Designing a nanobody against an Actinoplanes immunity protein

A tyrosine on a helix stands beside a run of hydrophobic strand residues at the site considered here. The target is the Immunity protein 35 domain-containing protein from Actinoplanes, or possibly one domain of it.

Target sequence: MVLKRPDQGVVLQDAYQRAQELLDETVRRDTGDVVIVSCTEFPSSWVFGYQTRRFMRGDVMASMVGNGPVVVPKSGAEPYTGGSATPIAEQVGENPV

Starting nanobody sequence: QVQLQESGGGLVQPGGSLRLSCAASGSISSSSVFGWYRQTPGNQRELVATIFFIDDTDYADSLKGRFTISRENAENTVYLQMNSLKPEDTAIYYCKYAILVGPSSRYEYWGQGTQVTVSS

Computed backbone of the complex, before any changes:
């Protein structure tokens, strides 16, 4: 198990957990129950899409709007939610891997 | 083009166990959701379990603790482990695959189903 190498950046599994923690602290507390449903890798970050659990189960009226994705920098910097109004590639200044 | 093939159903005595498998083939996306549903004659399909993306799982309340959904990413295979089976679990079990293709656009695919019969 490769841990405690501060120069390696954040692997997918760790990034996913950090994204879940951010959602727990923000969207799930303030808005409602959501699940991560996608991941896109960029050279310097992992980007996770999410949507309501109810919508993903088939409740077409439960879709969340304005939910910008979670960005987890590979540098180890703090995760954040991106804006929903522009493509995330423009916000992070990179194209997907 | 997604194809789902369920297997592992059959006849089992009360208290027994079965493991259902759902093999997914075709254009499977990493942005995918798998679920198990079941149906008895004259009733709508009901949710059994769902697995979102990597490991976020959800269960019908009455089945939690007895049934476990899991996923093997290397083979795009989803499993349903069913323990402590009761006659009321008798049903056709269906695998579902869902994919989000836009903010509010979702496609769903279903398998043909596999029969589980719990009888003494």
């Amino acid at each position: 198990m490769v841990l405690k190498r501060p120069d390696q950046g954040v692997v997918l599994q760790d990034a996913y957990q950090r994204a879940q923690e951010l959602l727990d602290e923000t969207v799930r507390r303030d808005t409602g129950d959501v699940v991560i449903v996608s991941c896109t890798e960029f050279p310097s970050s992992w980007v996770f899409g999410y949507q309501t659990r109810r919508f993903m189960r088939g409740d077409v009226m439960a879709s969340m709007v304005g939910n910008g994705p979670v960005v987890v920098p590979k540098s180890g910097a703090e995760p954040y939610t991106g804006g929903s109004a522009t493509p995330i590639a423009e916000q992070v200044g990179e194209n997907p891997v | 083009q997604v194809q789902l093939q369920e297997s592992g159903g059959g006849l089992v005595q009360p208290g027994g166990s079965l493991r259902l498998s759902c093999a997914a083939s075709g254009s499977i996306s990493s942005s995918s959701v798998f679920g198990w549903y079941r149906q008895t004659p004259g009733n709508q399909r009901e949710l059994v379990a769902t697995i979102f993306f990597i490991d976020d799982t959800d269960y019908a309340d009455s089945l939690k603790g007895r049934f476990t959904i899991s996923r093997e990413n290397a083979e795009n295979t989803v499993y349903l482990q069913m323990n402590s089976l009761k006659p009321e679990d008798t049903a056709i079990y269906y695998c579902k695959y869902a994919i989000l293709v836009g903010p509010s656009s979702r496609y769903e695919y279903w398998g043909q189903g596999t029969q589980v019969t719990v009888s003494s």

All structures and outcomes here are computed predictions, with nothing measured in a laboratory. Residues are numbered sequentially along each chain, not by an antibody scheme. Every change is made in the binder, and each variant is built from and compared with the template, the best design so far.

1. Problem: The binder's Ile54, in CDR2, rests against target Tyr16. What does Ile54→Met do? Solution: The variant is a better predicted binder and becomes the template. Met54 reaches target Gln13 as well as Tyr16, though binder Phe53 loses target Ser38. The longer, flexible side chain probably fits more closely along the helix.

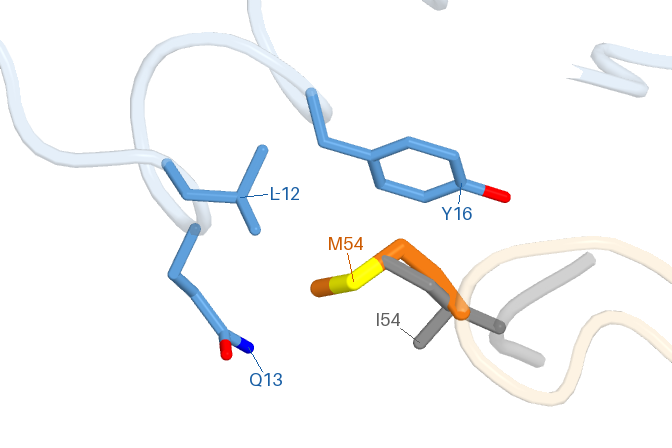
Ile54→Met, with the old side chain gray, the new one orange, and target Leu12, Gln13 and Tyr16 blue. Only one of the repeated predictions is pictured each time, with dashes for its possible hydrogen bonds; a bond that most other predictions lack is treated as absent in the text.

2. Problem: In CDR2, Phe52 lies on target Val35 and Met56, and Asp58 forms salt bridges with target Arg53 and Arg57. CDR3's Glu108 grazes target Gly58. How do Phe52→Met, Asp58→Lys and Glu108→Pro fare together? Solution: The variant is predicted to bind far worse and cannot be placed reliably on the target. Lysine facing arginines is a plausible cause, but the lost ring or the proline could also matter.

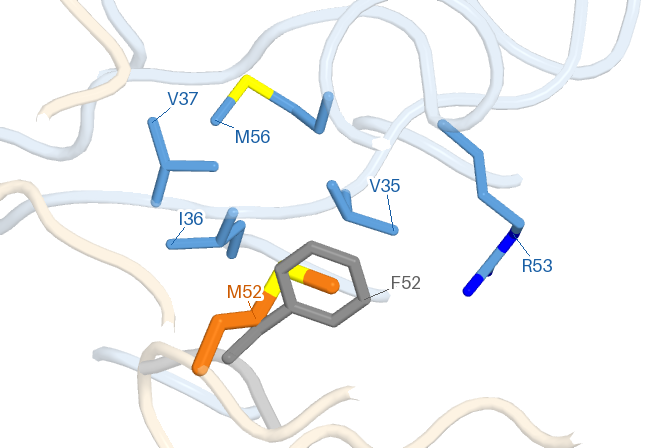
Phe52→Met, laid onto the template's pose, near target Val35, Val37 and Met56.

3. Problem: In CDR3, Ser105 brushes target Phe55 and Glu108 brushes target Gly58. What follows from Ser105→Asn with Glu108→Gln? Solution: The prediction is about level, and the template stays. Neither amide holds a lasting contact, and gains elsewhere bring no clear benefit. Both positions appear peripheral.

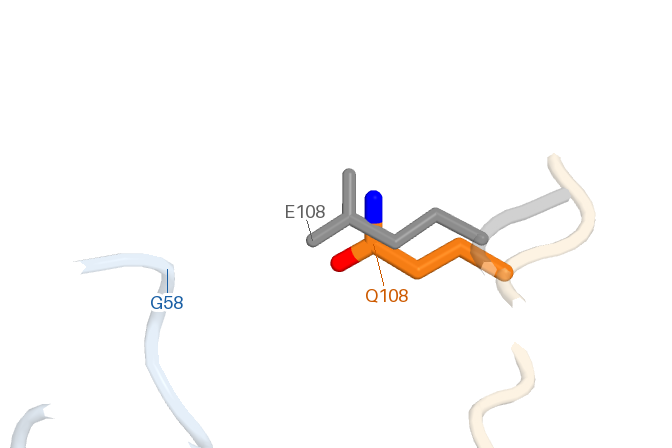
Glu108→Gln beside target Gly58.

4. Problem: CDR1's Ser32 has no stable contact, Phe52 covers target Val35 and Met56, and CDR3's Ser104 hydrogen-bonds to target Ser63. What comes of Ser32→Gly, Phe52→His and Ser104→Arg? Solution: This is a poorer predicted binder. His52 only skims target Val35 and Arg53, while Arg104 trades the hydrogen bond for contact with target Val65. A smaller, polar ring may suit the hydrophobic patch badly, though no change is isolated.

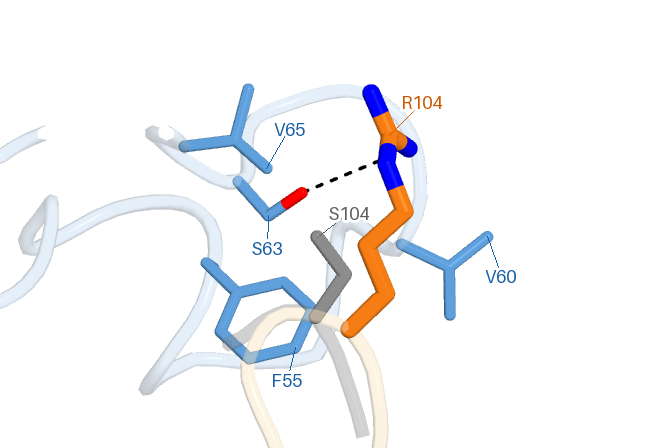
Ser104→Arg among target Phe55, Val60, Ser63 and Val65.

5. Problem: Binder Asp58 pairs with target Arg53 and Arg57. Does Asp58→Glu alter the prediction? Solution: The result is essentially a tie, so the template stands. Glu58 makes the same salt bridges, suggesting that the flexible arginines accommodate either length of acid.

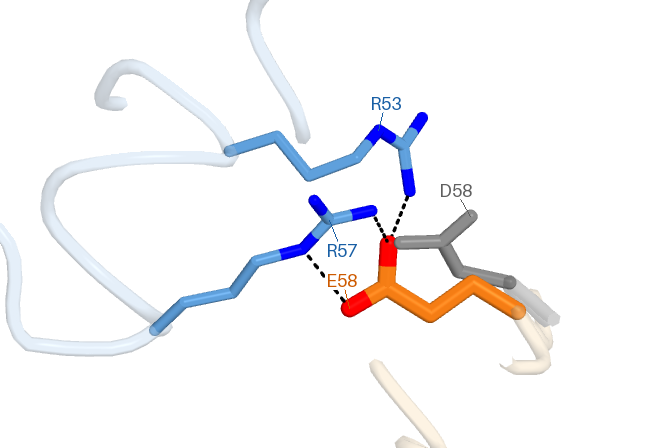
Asp58→Glu with target Arg53 and Arg57.

6. Problem: Binder Ser105 makes only glancing contact with target Phe55. What is the effect of Ser105→Ala? Solution: It is predicted to bind about as well and is not adopted. Ala105 grazes the same residue, so the hydroxyl seems dispensable.

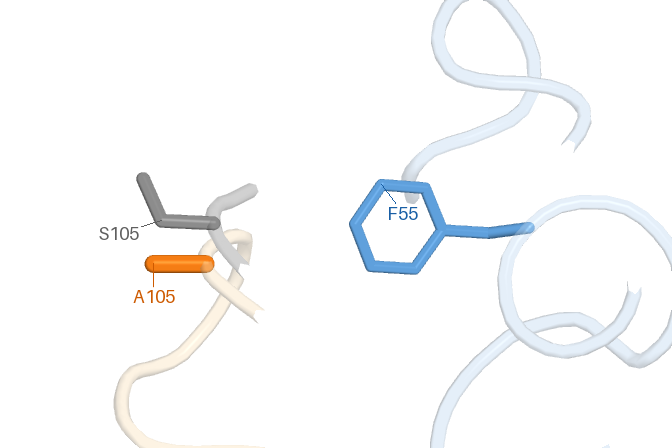
Ser105→Ala next to target Phe55.

7. Problem: CDR3's Ile99 has no persistent contact with the target. How does Ile99→Phe fare? Solution: It comes out ahead in the prediction and is carried forward. Phe99 also stays off the target. Binder Arg106 gains a hydrogen bond to the backbone of target Phe55, while binder Ser104 loses its bond to target Ser63. The contacts offer no clear explanation, although the ring might influence the loop's shape.

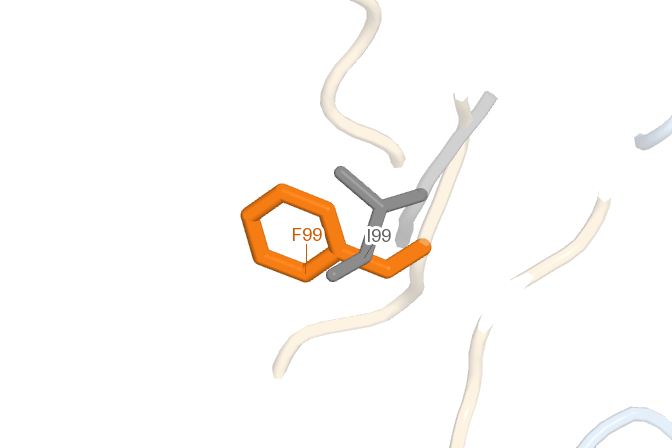
Ile99→Phe, with no target residue close enough to draw.

8. Problem: CDR3's Arg106 bonds to the backbone of target Phe55 and lies against Phe55, Met56 and Gly58. What happens with Arg106→Tyr? Solution: Predicted binding hardly moves, and arginine stays. Tyr106 lacks the hydrogen bond but still covers target Phe55 and Met56, so packing may be much of this position's role.

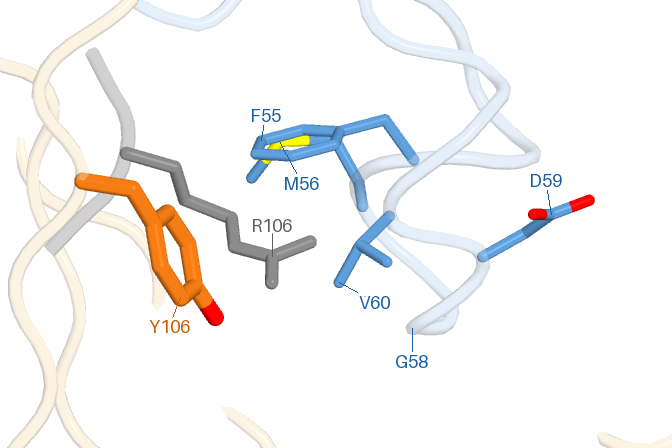
Arg106→Tyr near target Phe55, Met56 and Gly58.

9. Problem: Binder Phe52 sits on target Val35 and Met56, while binder Asp55 has no steady partner. CDR3's Pro103 touches target Asn67 and hydrogen-bonds through its backbone to Gln51 and Asn67. What do Phe52→Val, Asp55→Met and Pro103→Tyr produce? Solution: The result is a far poorer predicted binder. Val52 meets target Val35 and Val37 but misses Met56, and Met55 finds no partner. Tyr103 keeps the backbone bonds and reaches target Pro69, Ser84 and Thr86. Losing the ring at 52 is a likely, unproven cause.

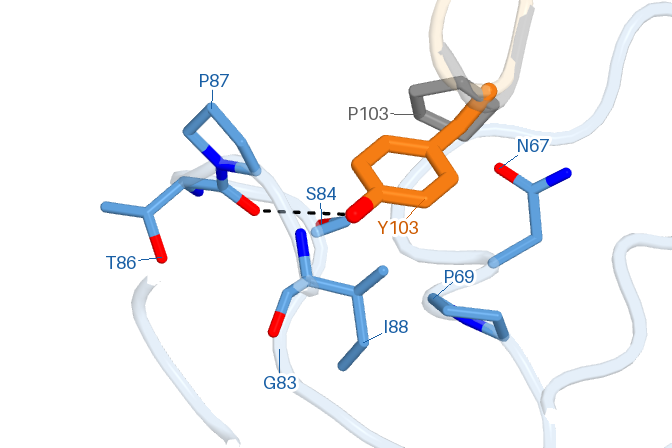
Pro103→Tyr with target Asn67, Pro69, Ser84 and Thr86.

10. Problem: Binder Phe52 contacts target Val35 and Met56, and binder Asp58 now pairs with target Arg57. What about Phe52→Tyr with Asp58→Glu? Solution: The variant is predicted to bind better, and both changes enter the template. Tyr52 keeps the ring's contacts, Glu58 keeps the salt bridge and leans on target Arg53, and binder Lys96 gains a hydrogen bond to the backbone of target Met56. Glutamate alone is neutral in variant 5, which points tentatively to the tyrosine or the combination.

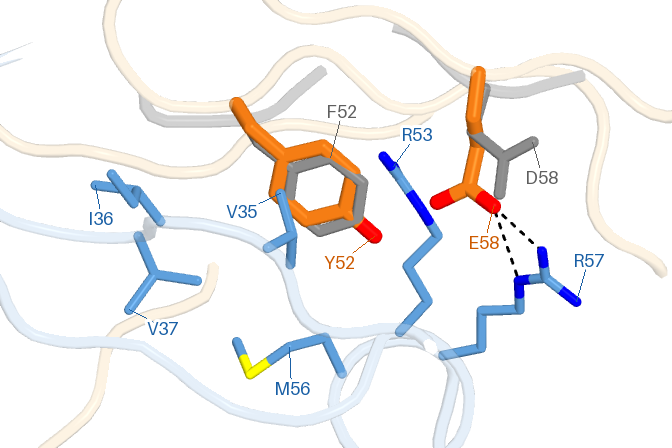
Phe52→Tyr and Asp58→Glu with target Val35, Arg53, Met56 and Arg57.

11. Problem: Binder Pro103 rests on target Asn67, with backbone bonds to Gln51 and Asn67. What does Pro103→Tyr do alone? Solution: It draws level in the prediction and is not kept. Tyr103 retains those contacts and adds target Gly68, Pro69 and Ser84 without evident benefit. This suggests that the other changes account for variant 9.

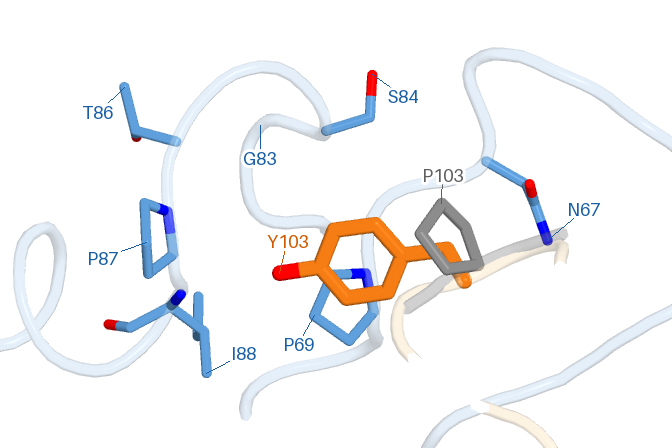
Pro103→Tyr beside target Asn67, Pro69 and Ser84.

12. Problem: Binder Tyr52 covers target Val35 and Met56, Met54 lies along target Gln13 and Tyr16, and Ser104 skims target Gln51, Phe55, Ser63 and Met64. How do Tyr52→Lys, Met54→Arg and Ser104→Gly fare? Solution: The variant comes out far behind in the prediction, with no dependable binding arrangement. Positive charges probably suit these packing sites poorly, and glycine may loosen CDR3, but the effects cannot be separated.

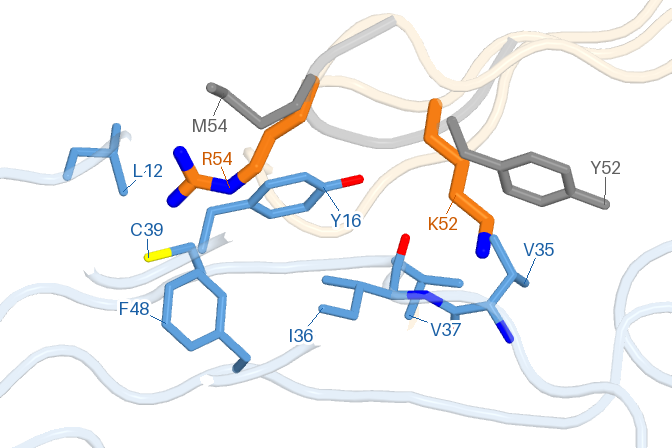
Tyr52→Lys and Met54→Arg, laid onto the template's pose, near target Leu12, Tyr16, Val35 and Val37.

13. Problem: CDR1's Ser32 and Phe34 make no lasting target contact, while binder Pro103 engages target Gln51 and Asn67. What results from Ser32→Ala, Phe34→Met and Pro103→Leu? Solution: This is a better predicted binder and becomes the template. Leu103 keeps the backbone bonds and fits against target Asn67 and Ser84, and binder Leu100 gains target Gln51. Ala32 and Met34 stay off the target. The benefit could come from leucine's packing, from adjustments within the nanobody, or both.

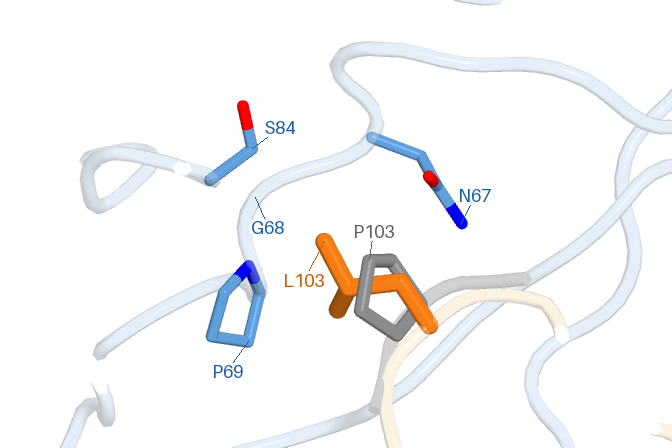
Pro103→Leu with target Asn67, Gly68, Pro69 and Ser84.

14. Problem: Binder Arg106 spans target Phe55, Met56 and Gly58 and bonds to the Phe55 backbone. What does Arg106→Gln do? Solution: It is predicted to bind worse. Gln106 keeps only the packing against target Phe55, and binder Leu103 loses its bond to target Asn67. Since tyrosine is tolerated in variant 8, lost bulk seems a likelier reason than lost charge.

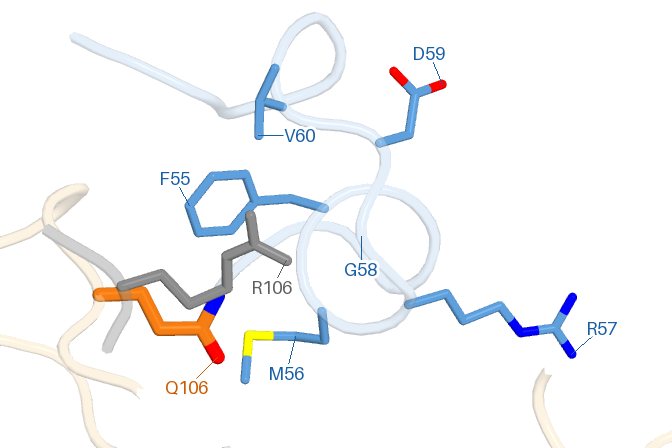
Arg106→Gln near target Phe55, Met56 and Gly58.

15. Problem: Binder Glu58 pairs with target Arg53 and Arg57, Lys96 bonds to the backbone of target Met56, and Arg106 covers target Phe55, Met56 and Gly58. What follows from Glu58→Gln, Lys96→Trp and Arg106→Tyr? Solution: In the prediction, the variant comes out far behind. The nanobody shifts, Gln58 offers a hydrogen bond to target Arg57 in place of salt bridges, Trp96 has no steady partner, and Tyr106 merely grazes target Phe55. Removing several polar anchors together probably unsettles the interface.

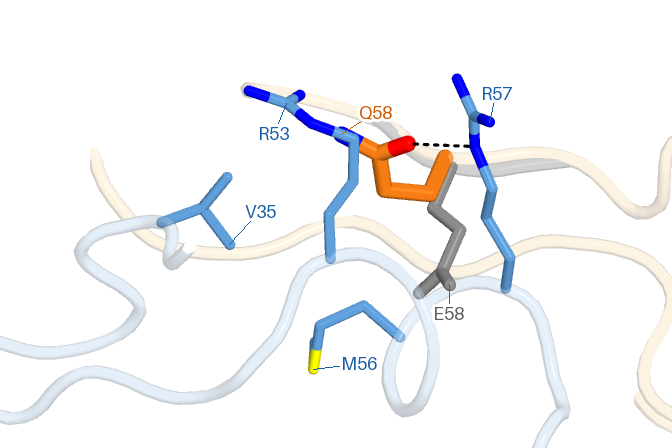
Glu58→Gln, with the template laid onto the new pose, near target Arg53, Met56 and Arg57.

16. Problem: In CDR3, Leu100 touches target Val37, Gln51 and Met56, Leu103 engages target Gln51, Asn67 and Ser84, and Ser104 skims the surface around target Ser63. How do Leu100→Ile, Leu103→Glu and Ser104→Thr fare? Solution: They give a poorer predicted binder. Ile100 loses target Gln51, Glu103 hydrogen-bonds to target Gly66, Asn67 and Ser84, and Thr104 remains marginal. The new bonds may not repay the cost of partly burying a charge, or the branched isoleucine may fit less well.

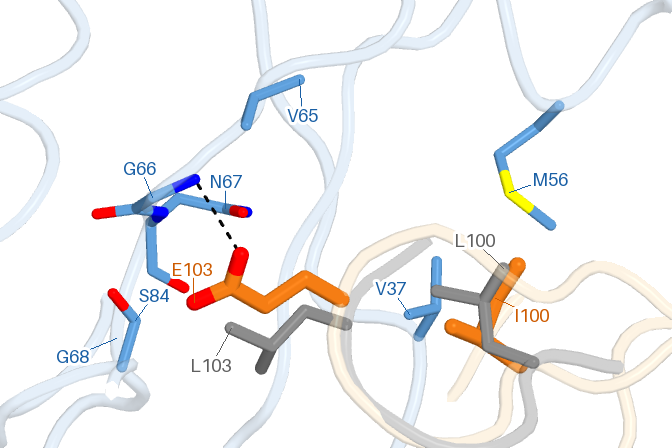
Leu103→Glu and Leu100→Ile with target Val37, Met56, Gly66, Asn67 and Ser84.

17. Problem: Binder Met54 lies against target Leu12, Gln13 and Tyr16, and Glu58 pairs with target Arg53 and Arg57. What comes of Met54→Gln with Glu58→Asp? Solution: The variant is predicted to bind worse. Gln54 retains only target Tyr16, whereas Asp58 preserves the salt bridges. With the acids interchangeable in variant 5, reduced packing on the helix is the likelier cause.

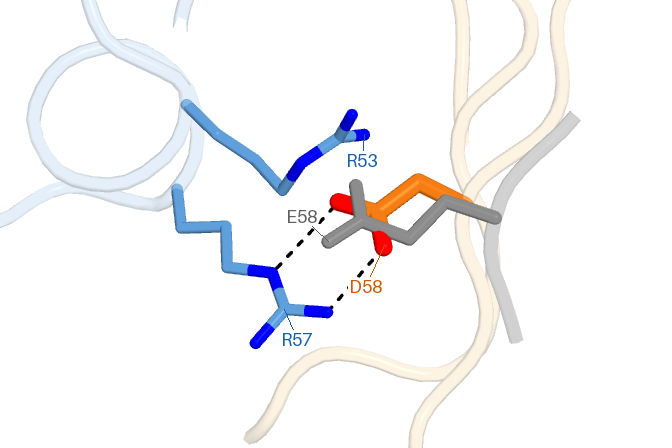
Glu58→Asp with target Arg53 and Arg57.

18. Problem: CDR2's Asp56 brushes target Tyr16, Gln20 and Val35, and binder Leu103 engages target Gln51, Asn67 and Ser84. What do Asp56→Glu and Leu103→Arg do? Solution: The pair comes out behind in the prediction. Glu56 gains a salt bridge with target Arg53, and Arg103 keeps leucine's contacts while bonding to the backbone of target Ser84. Binder Phe53 loses target Leu12, but otherwise the contacts do not explain the decline.

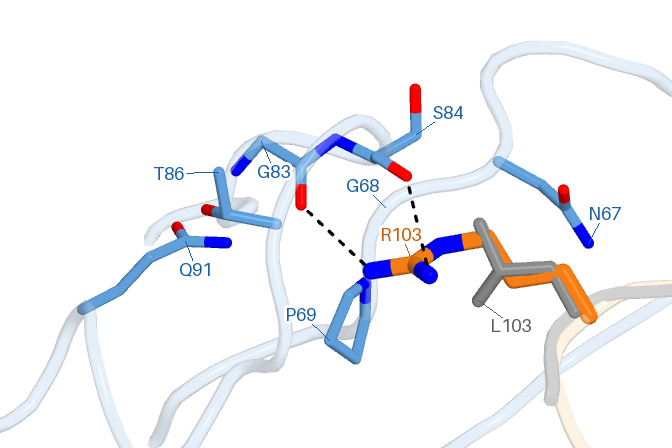
Leu103→Arg near target Asn67, Pro69 and Ser84.

The best design overall is variant 13, predicted to bind far better than the start. It carries Ser32→Ala, Phe34→Met, Phe52→Tyr, Ile54→Met, Asp58→Glu, Ile99→Phe and Pro103→Leu.

Final sequence: QVQLQESGGGLVQPGGSLRLSCAASGSISSSAVMGWYRQTPGNQRELVATIYFMDDTEYADSLKGRFTISRENAENTVYLQMNSLKPEDTAIYYCKYAFLVGLSSRYEYWGQGTQVTVSS

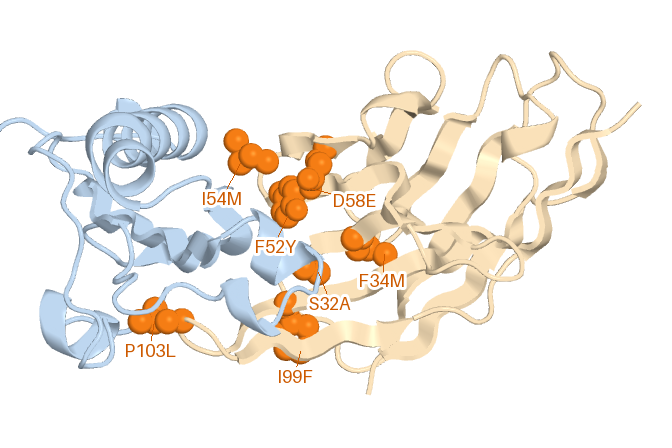
The final complex, with the target pale blue, the binder pale orange, and side chains that differ from the start as orange spheres.

Against this target, the predictions favor a CDR2 that combines hydrophobic packing with an acid. That means tyrosine or phenylalanine at binder position 52 over target Val35 and Met56, methionine at 54 along the helix bearing target Tyr16, and glutamate or aspartate at 58 facing target Arg53 and Arg57. Binder Phe53 nestles between that helix and the strands, although no variant tests it.

In CDR3, the favored design has Lys96 bonded to the backbone of target Met56, Leu100 over target Val37 and Met56, and phenylalanine at 99, which seems to help indirectly. Binder position 106 does best with a large side chain, arginine or tyrosine, across target Phe55 and Met56. Position 103 bonds through its backbone and accepts proline, tyrosine or, as in the best design, leucine.

The predictions disfavor glutamine at binder position 106. Less certainly, because these changes come in groups, they also disfavor small or charged residues at 52, polar residues at 54, loss of the acid at 58, and either charge at 103. Extra hydrogen bonds or salt bridges are no guarantee of better predicted binding here.